Biochemist: The target is a DUF4440 domain-containing protein from Actinomycetes, with this sequence: MPEVSTSDRAAVEAVVARFFAAFVSGPDAAERAADLRAVLLPQALVVRTAPADPAGPTTYDVEGFIAPRVALLASGTMTDFREWVVAGRTDLAGDIAQHWCTYAKSWHQDGAEVTGSGTKSIQLVRTADGWRISAVAWVDDPA

The starting nanobody is: DVQLQASGGGSVQAGGSLRLSCVASQNSSTPILAGWYRQVPGSQRERVALINPFGISYAGSVEGRFTISRDNAKNSIYLQMNNLKPEDSAVYYCRADYSKAYWGQGTQVTVSS

Structural biologist: Every structure and every effect on binding here is computed, a judgment from how a prediction model rates the interface, and none is measured.

Biochemist: Numbering sequentially along each chain, what does phenylalanine 54 to tryptophan do in the nanobody's CDR2?

Structural biologist: Predicted binding is far weaker. Phe54 nestles among the target's Phe23, Arg69, Leu72, Leu73, Met78, Phe81 and Trp107, and its backbone hydrogen-bonds to Lys105. With tryptophan, no reliable binding arrangement emerges. I infer that this largely hydrophobic pocket has no room for the larger ring system.

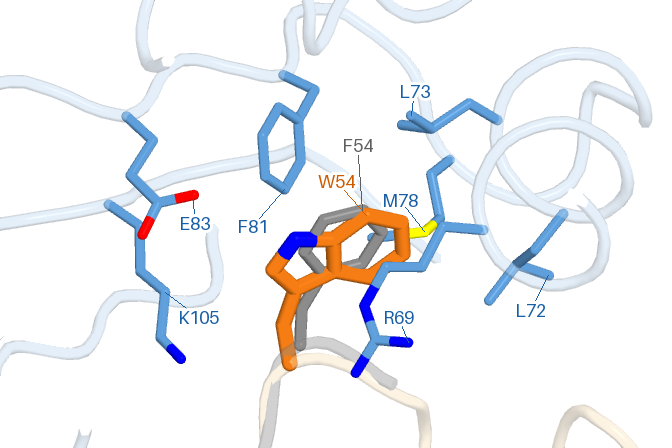
Phenylalanine 54 to tryptophan near Leu72, Met78 and Phe81, with the old side chain gray, the new one orange and target residues blue. In every panel, a dashed line is a polar contact in that particular model; some don't hold up in repeat predictions, and the text doesn't count them.

Biochemist: What about leucine 33 to aspartate, in CDR1?

Structural biologist: Predicted affinity rises. Leu33 only rests against the target's Leu72, whereas aspartate keeps that contact and adds a hydrogen bond to Gln109. The nanobody's framework Arg47 also gains a hydrogen bond to the Gln109 backbone and a salt bridge with the target's Asp110. A short hydrogen-bond acceptor seems to suit this polar edge of the site. The mutant becomes the best design so far.

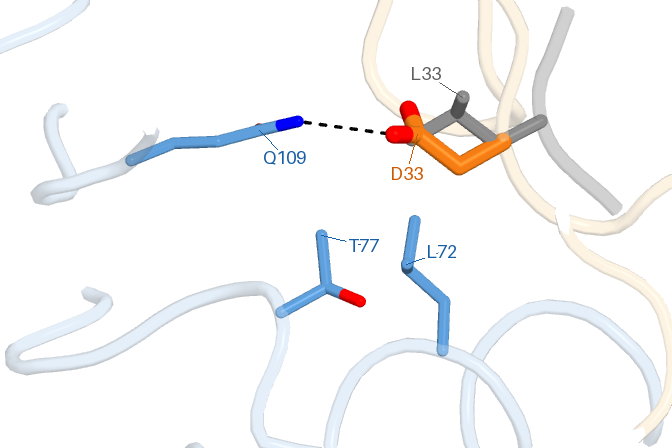
Leucine 33 to aspartate, with the target's Leu72, Thr77 and Gln109.

Biochemist: And glycine 55 to tryptophan, in CDR2?

Structural biologist: It makes predicted binding much weaker. Gly55 just grazes the target's Lys105 and Asp140, and the mutant cannot be placed on the target with confidence. Glycine may be needed for its small size or for the backbone shapes it allows next to Phe54.

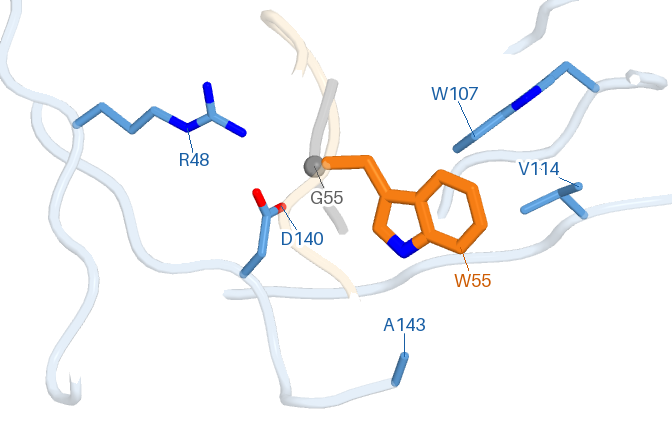
Glycine 55 to tryptophan, with the target's Trp107, Val114 and Asp140.

Biochemist: How does lysine 100 to proline fare in CDR3?

Structural biologist: Predicted binding is stronger, so Pro100 joins Asp33 in the best design so far. Neither lysine nor proline touches the target consistently, and the contacts don't explain the gain. Proline might stiffen the loop, but that is a guess.

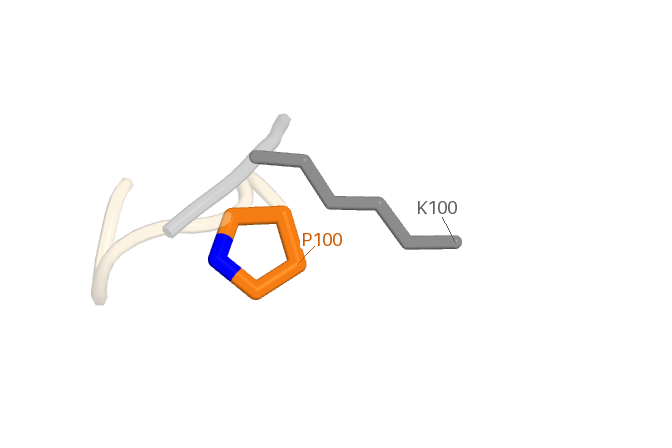
Lysine 100 to proline, with no target residue close enough to be drawn.

Biochemist: Next door, what happens with serine 99 to arginine?

Structural biologist: Predicted affinity falls, and serine stays. Ser99 has no steady partner, while arginine reaches the target's helix at Ala71, and the nanobody's Leu50 comes against Gln109. The added contacts don't account for the decline, so a new contact is not automatically a benefit.

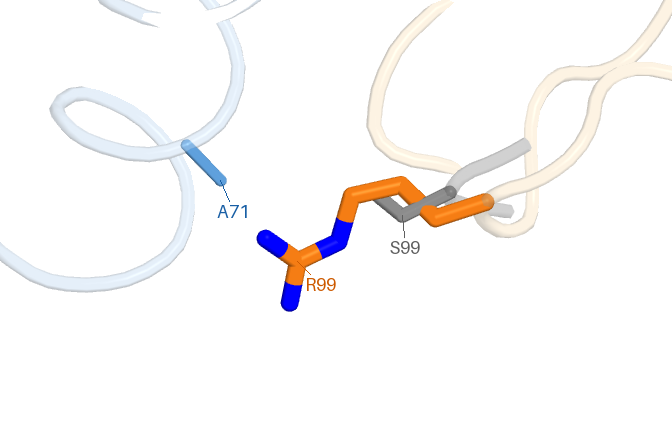
Serine 99 to arginine, with the target's Ala71.

Biochemist: Back in CDR2, what about asparagine 52 to methionine?

Structural biologist: The mutant is predicted to bind far more weakly. Asn52 lies against the target's Leu72, which might seem to invite a greasier residue, yet methionine leaves no trustworthy model of the complex. Perhaps the longer chain crowds the site, or the small polar asparagine helps shape the loop carrying Phe54.

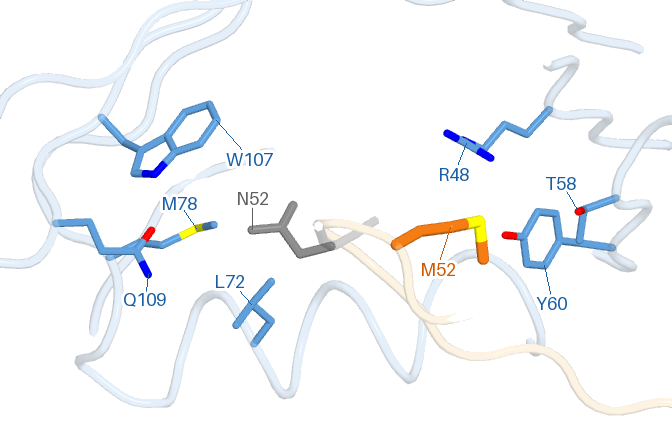
Asparagine 52 to methionine, with the target's Leu72, Met78, Trp107 and Gln109.

Biochemist: Suppose CDR2 takes proline 53 to valine, phenylalanine 54 to valine and serine 57 to asparagine together?

Structural biologist: Predicted affinity drops steeply. Beforehand, Pro53 touches the target's Arg69 and hydrogen-bonds to it through its backbone, Phe54 fills the pocket, and Ser57 brushes Val114 and Ala143. Afterward, the nanobody has no dependable position. I suspect valine is too small to replace Phe54, but this mutant can't separate the substitutions.

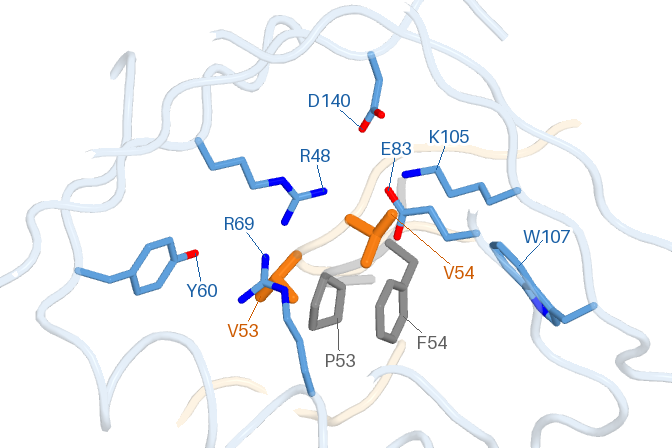
Phenylalanine 54 to valine and proline 53 to valine, laid onto the earlier design's pose, with the target's Arg69, Lys105 and Trp107.

Biochemist: And serine 28 to isoleucine in CDR1, combined with proline 53 to valine and serine 99 to arginine?

Structural biologist: Predicted binding strengthens, and all three are carried into the best design so far. Position 28 makes no lasting contact before or after. Val53 preserves proline's packing and backbone hydrogen bond with the target's Arg69, and Arg99 again reaches Ala71. Since Arg99 alone was unfavorable, the gain may come from the other substitutions or from the combination. The contacts don't tell us which.

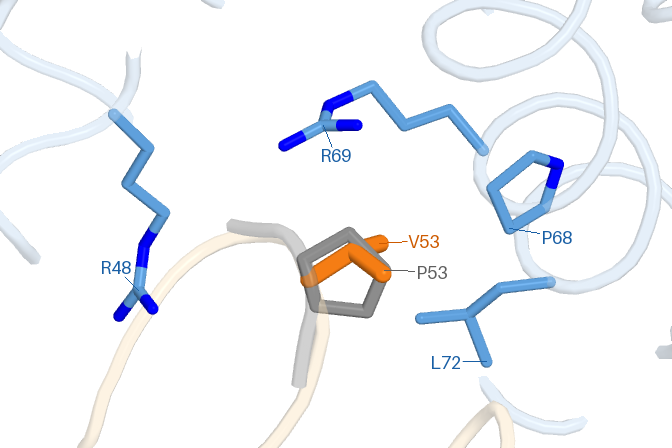
Proline 53 to valine, with the target's Pro68, Arg69 and Leu72.

Biochemist: What does tyrosine 58 to lysine do in CDR2?

Structural biologist: It lowers predicted affinity, so tyrosine remains. Both residues lean on the target's Ala143. A flat ring probably covers that small nonpolar residue better than a flexible, charged chain does.

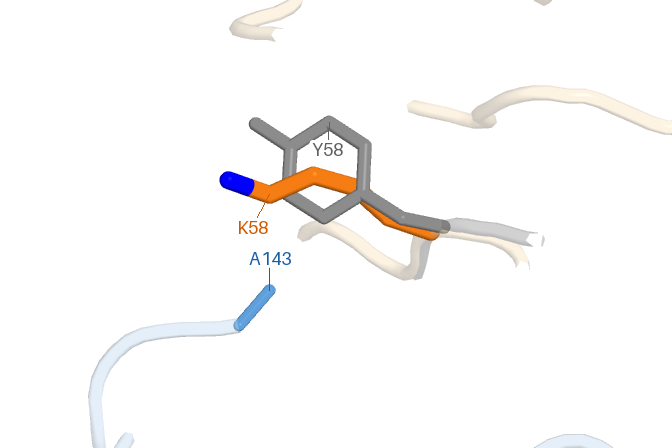
Tyrosine 58 to lysine, with the target's Ala143.

Biochemist: Returning to CDR1, how about aspartate 33 to glutamine?

Structural biologist: Predicted binding weakens sharply. Glutamine still touches the target's Leu72 but loses the hydrogen bond to Gln109. New contacts from the nanobody's Val53 to Pro68 and from Phe54 to Lys105 don't compensate. Neither leucine nor glutamine makes aspartate's bond, which suggests that its short reach or its charge matters, beyond simply being polar.

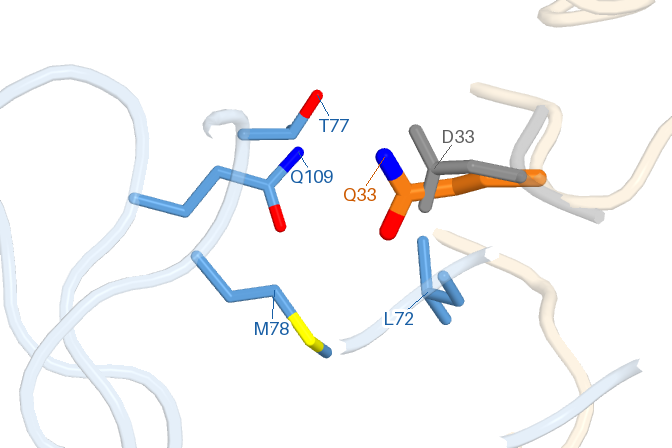
Aspartate 33 to glutamine, with the target's Leu72, Thr77, Met78 and Gln109.

Biochemist: What follows from aspartate 97 to arginine, in CDR3?

Structural biologist: A large fall in predicted affinity. Asp97 only skims the target's Thr77, whereas arginine lies against it and forms a hydrogen bond, and the nanobody's Arg95 gains a salt bridge with Asp110. However, Arg47 stops packing against Asp110, and Arg99 leaves Ala71. Putting another positive charge between Arg95 and Arg99 may rearrange the loop at the expense of those contacts.

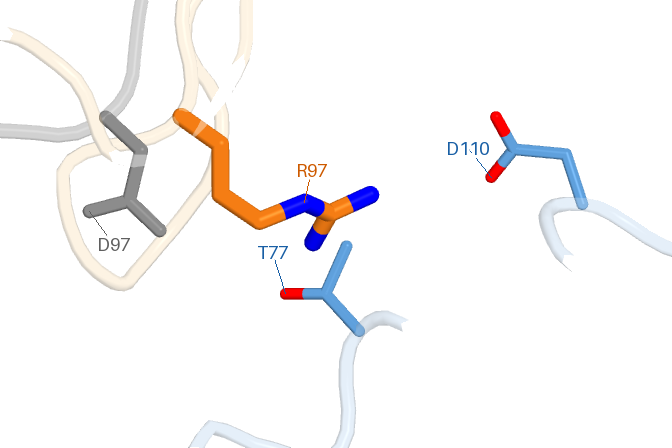
Aspartate 97 to arginine, with the target's Thr77 and Asp110.

Biochemist: Now take isoleucine 32 to valine in CDR1, with valine 53 to serine and phenylalanine 54 to serine.

Structural biologist: Binding is predicted to be much weaker. The nanobody also sits differently. Ile32 covers the target's Pro68, Ala71 and Leu72, but Val32 holds no steady contact. Ser53 trades Arg69 for a hydrogen bond to Lys105, and Ser54 hydrogen-bonds to Arg69 while giving up the pocket. No single substitution can be blamed, but the new polar bonds seem a poor exchange for the lost hydrophobic packing.

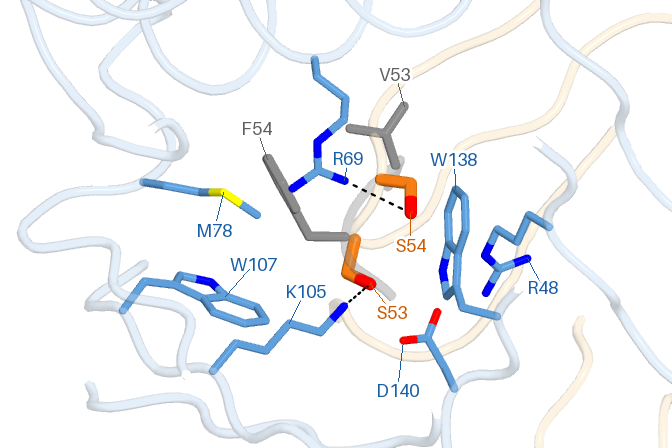
Phenylalanine 54 to serine and valine 53 to serine, with the target's Arg69, Met78, Lys105 and Trp107.

Biochemist: What about phenylalanine 54 to leucine, tyrosine 58 to leucine and, in CDR3, arginine 95 to histidine?

Structural biologist: Together they cut predicted affinity heavily. Leu54 keeps the target's Leu72, Met78 and Phe81 and the backbone bond to Lys105, but misses Phe23, Arg69, Leu73 and Trp107. Leu58 still meets Ala143, and His95 loses arginine's faint touch on Thr77. The nanobody's Val53 picks up Pro68, but Asp33 parts from Leu72, Arg47 from the Gln109 backbone and Arg99 from Ala71. An underfilled pocket is a plausible cause, though the other substitutions may contribute.

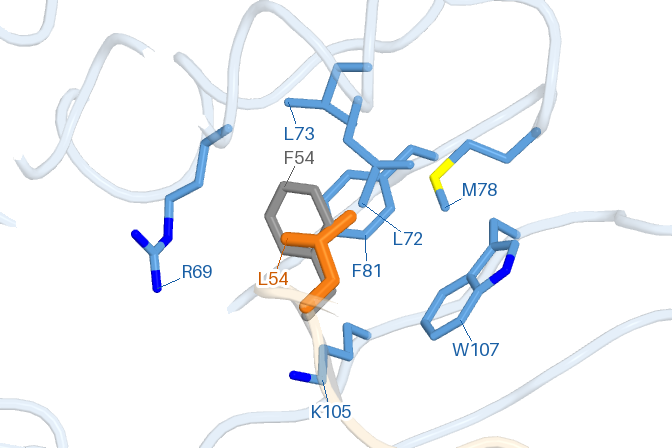
Phenylalanine 54 to leucine, with the target's Leu72, Leu73, Met78, Phe81 and Trp107.

Biochemist: How does serine 57 to arginine do in CDR2?

Structural biologist: Predicted binding is far weaker. Where serine hardly meets the target's Val114 and Ala143, arginine presses on both and hydrogen-bonds to the Thr115 backbone. The nanobody's Asp33 gains Thr77, while Ile56 loses Ala143. The long side chain may nudge CDR2 out of place, but the contacts don't explain so large a loss.

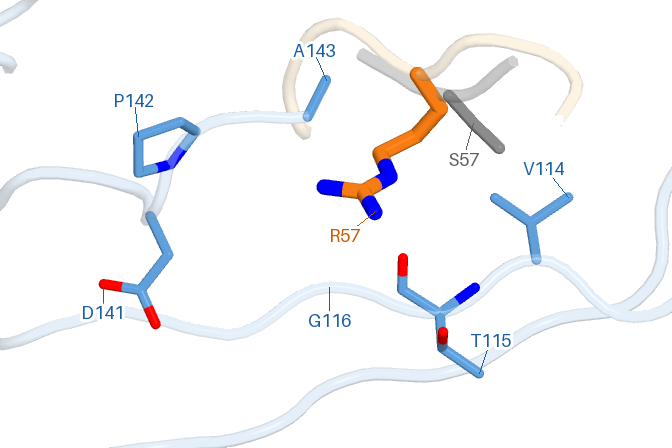
Serine 57 to arginine, with the target's Val114, Thr115 and Ala143.

Biochemist: And valine 53 to leucine?

Structural biologist: Predicted affinity is essentially unchanged, and valine is kept. Leucine still lies against the target's Arg69 and adds Pro68, but the backbone hydrogen bond to Arg69 disappears. The gain and loss may roughly cancel.

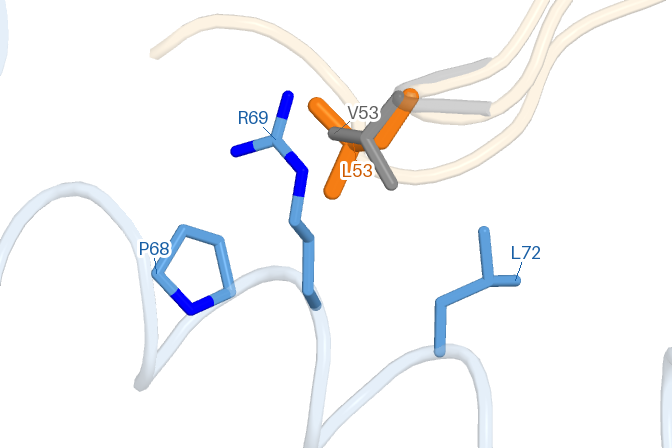
Valine 53 to leucine, with the target's Pro68, Arg69 and Leu72.

Biochemist: What does glycine 55 to lysine give?

Structural biologist: Much weaker predicted binding. Gly55 is just within reach of the target's Asp140, so a salt bridge might seem possible, but no convincing complex forms. With tryptophan and lysine faring alike, the likely constraint is space or backbone shape.

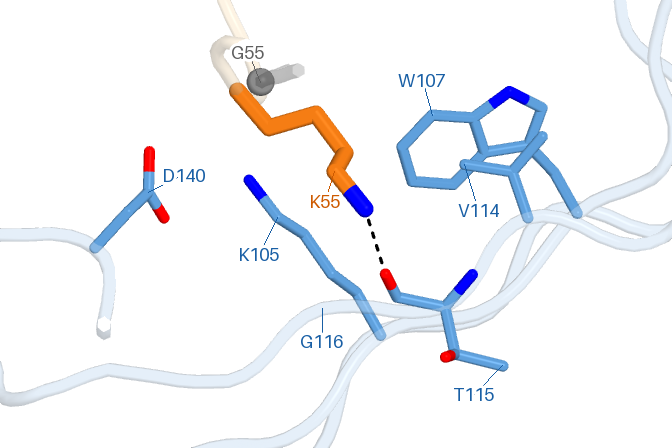
Glycine 55 to lysine, with the target's Lys105, Trp107 and Asp140.

Biochemist: Which design comes out best overall?

Structural biologist: The one carrying Ile28, Asp33, Val53, Arg99 and Pro100. Its interface is modelled with confidence, and its predicted binding is far stronger than the starting nanobody's. Its sequence is: DVQLQASGGGSVQAGGSLRLSCVASQNISTPIDAGWYRQVPGSQRERVALINVFGISYAGSVEGRFTISRDNAKNSIYLQMNNLKPEDSAVYYCRADYRPAYWGQGTQVTVSS

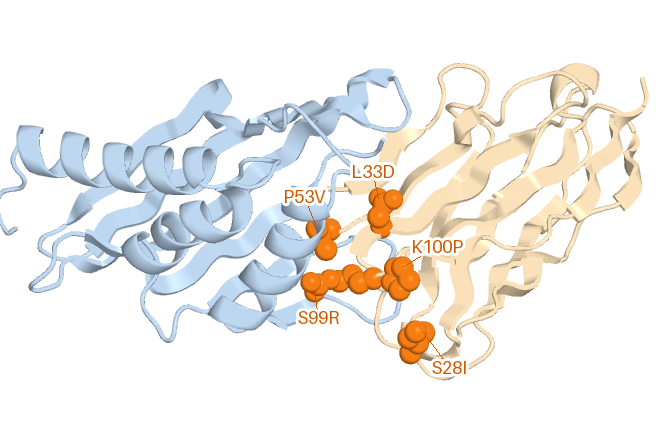
The whole final complex, with the target pale blue, the nanobody pale orange and the side chains that differ from the start as orange spheres.

Biochemist: So what does this target want from a binder?

Structural biologist: The predictions favor phenylalanine at binder position 54, filling the pocket around the target's Leu72, Met78, Phe81 and Trp107, with a small Asn52 and a Gly55 nearby. Position 53 accepts valine or leucine against Arg69, and Ile32 provides hydrophobic cover for the helix from Pro68 to Leu72. At the polar edge, the favored arrangement has a short, acidic Asp33 bonding to the target's Gln109, with the framework's Tyr37 and Arg47 engaging Asp110. Tyrosine is preferred to lysine at 58, over the target's Ala143, and proline to lysine at 100, despite making no steady contact.

The predictions argue against enlarging position 54, and against shrinking it, though smaller residues appear only alongside other substitutions. They also disfavor methionine at 52, bulky side chains at 55, glutamine at 33 and arginine at 57 or 97, even where arginine adds a hydrogen bond.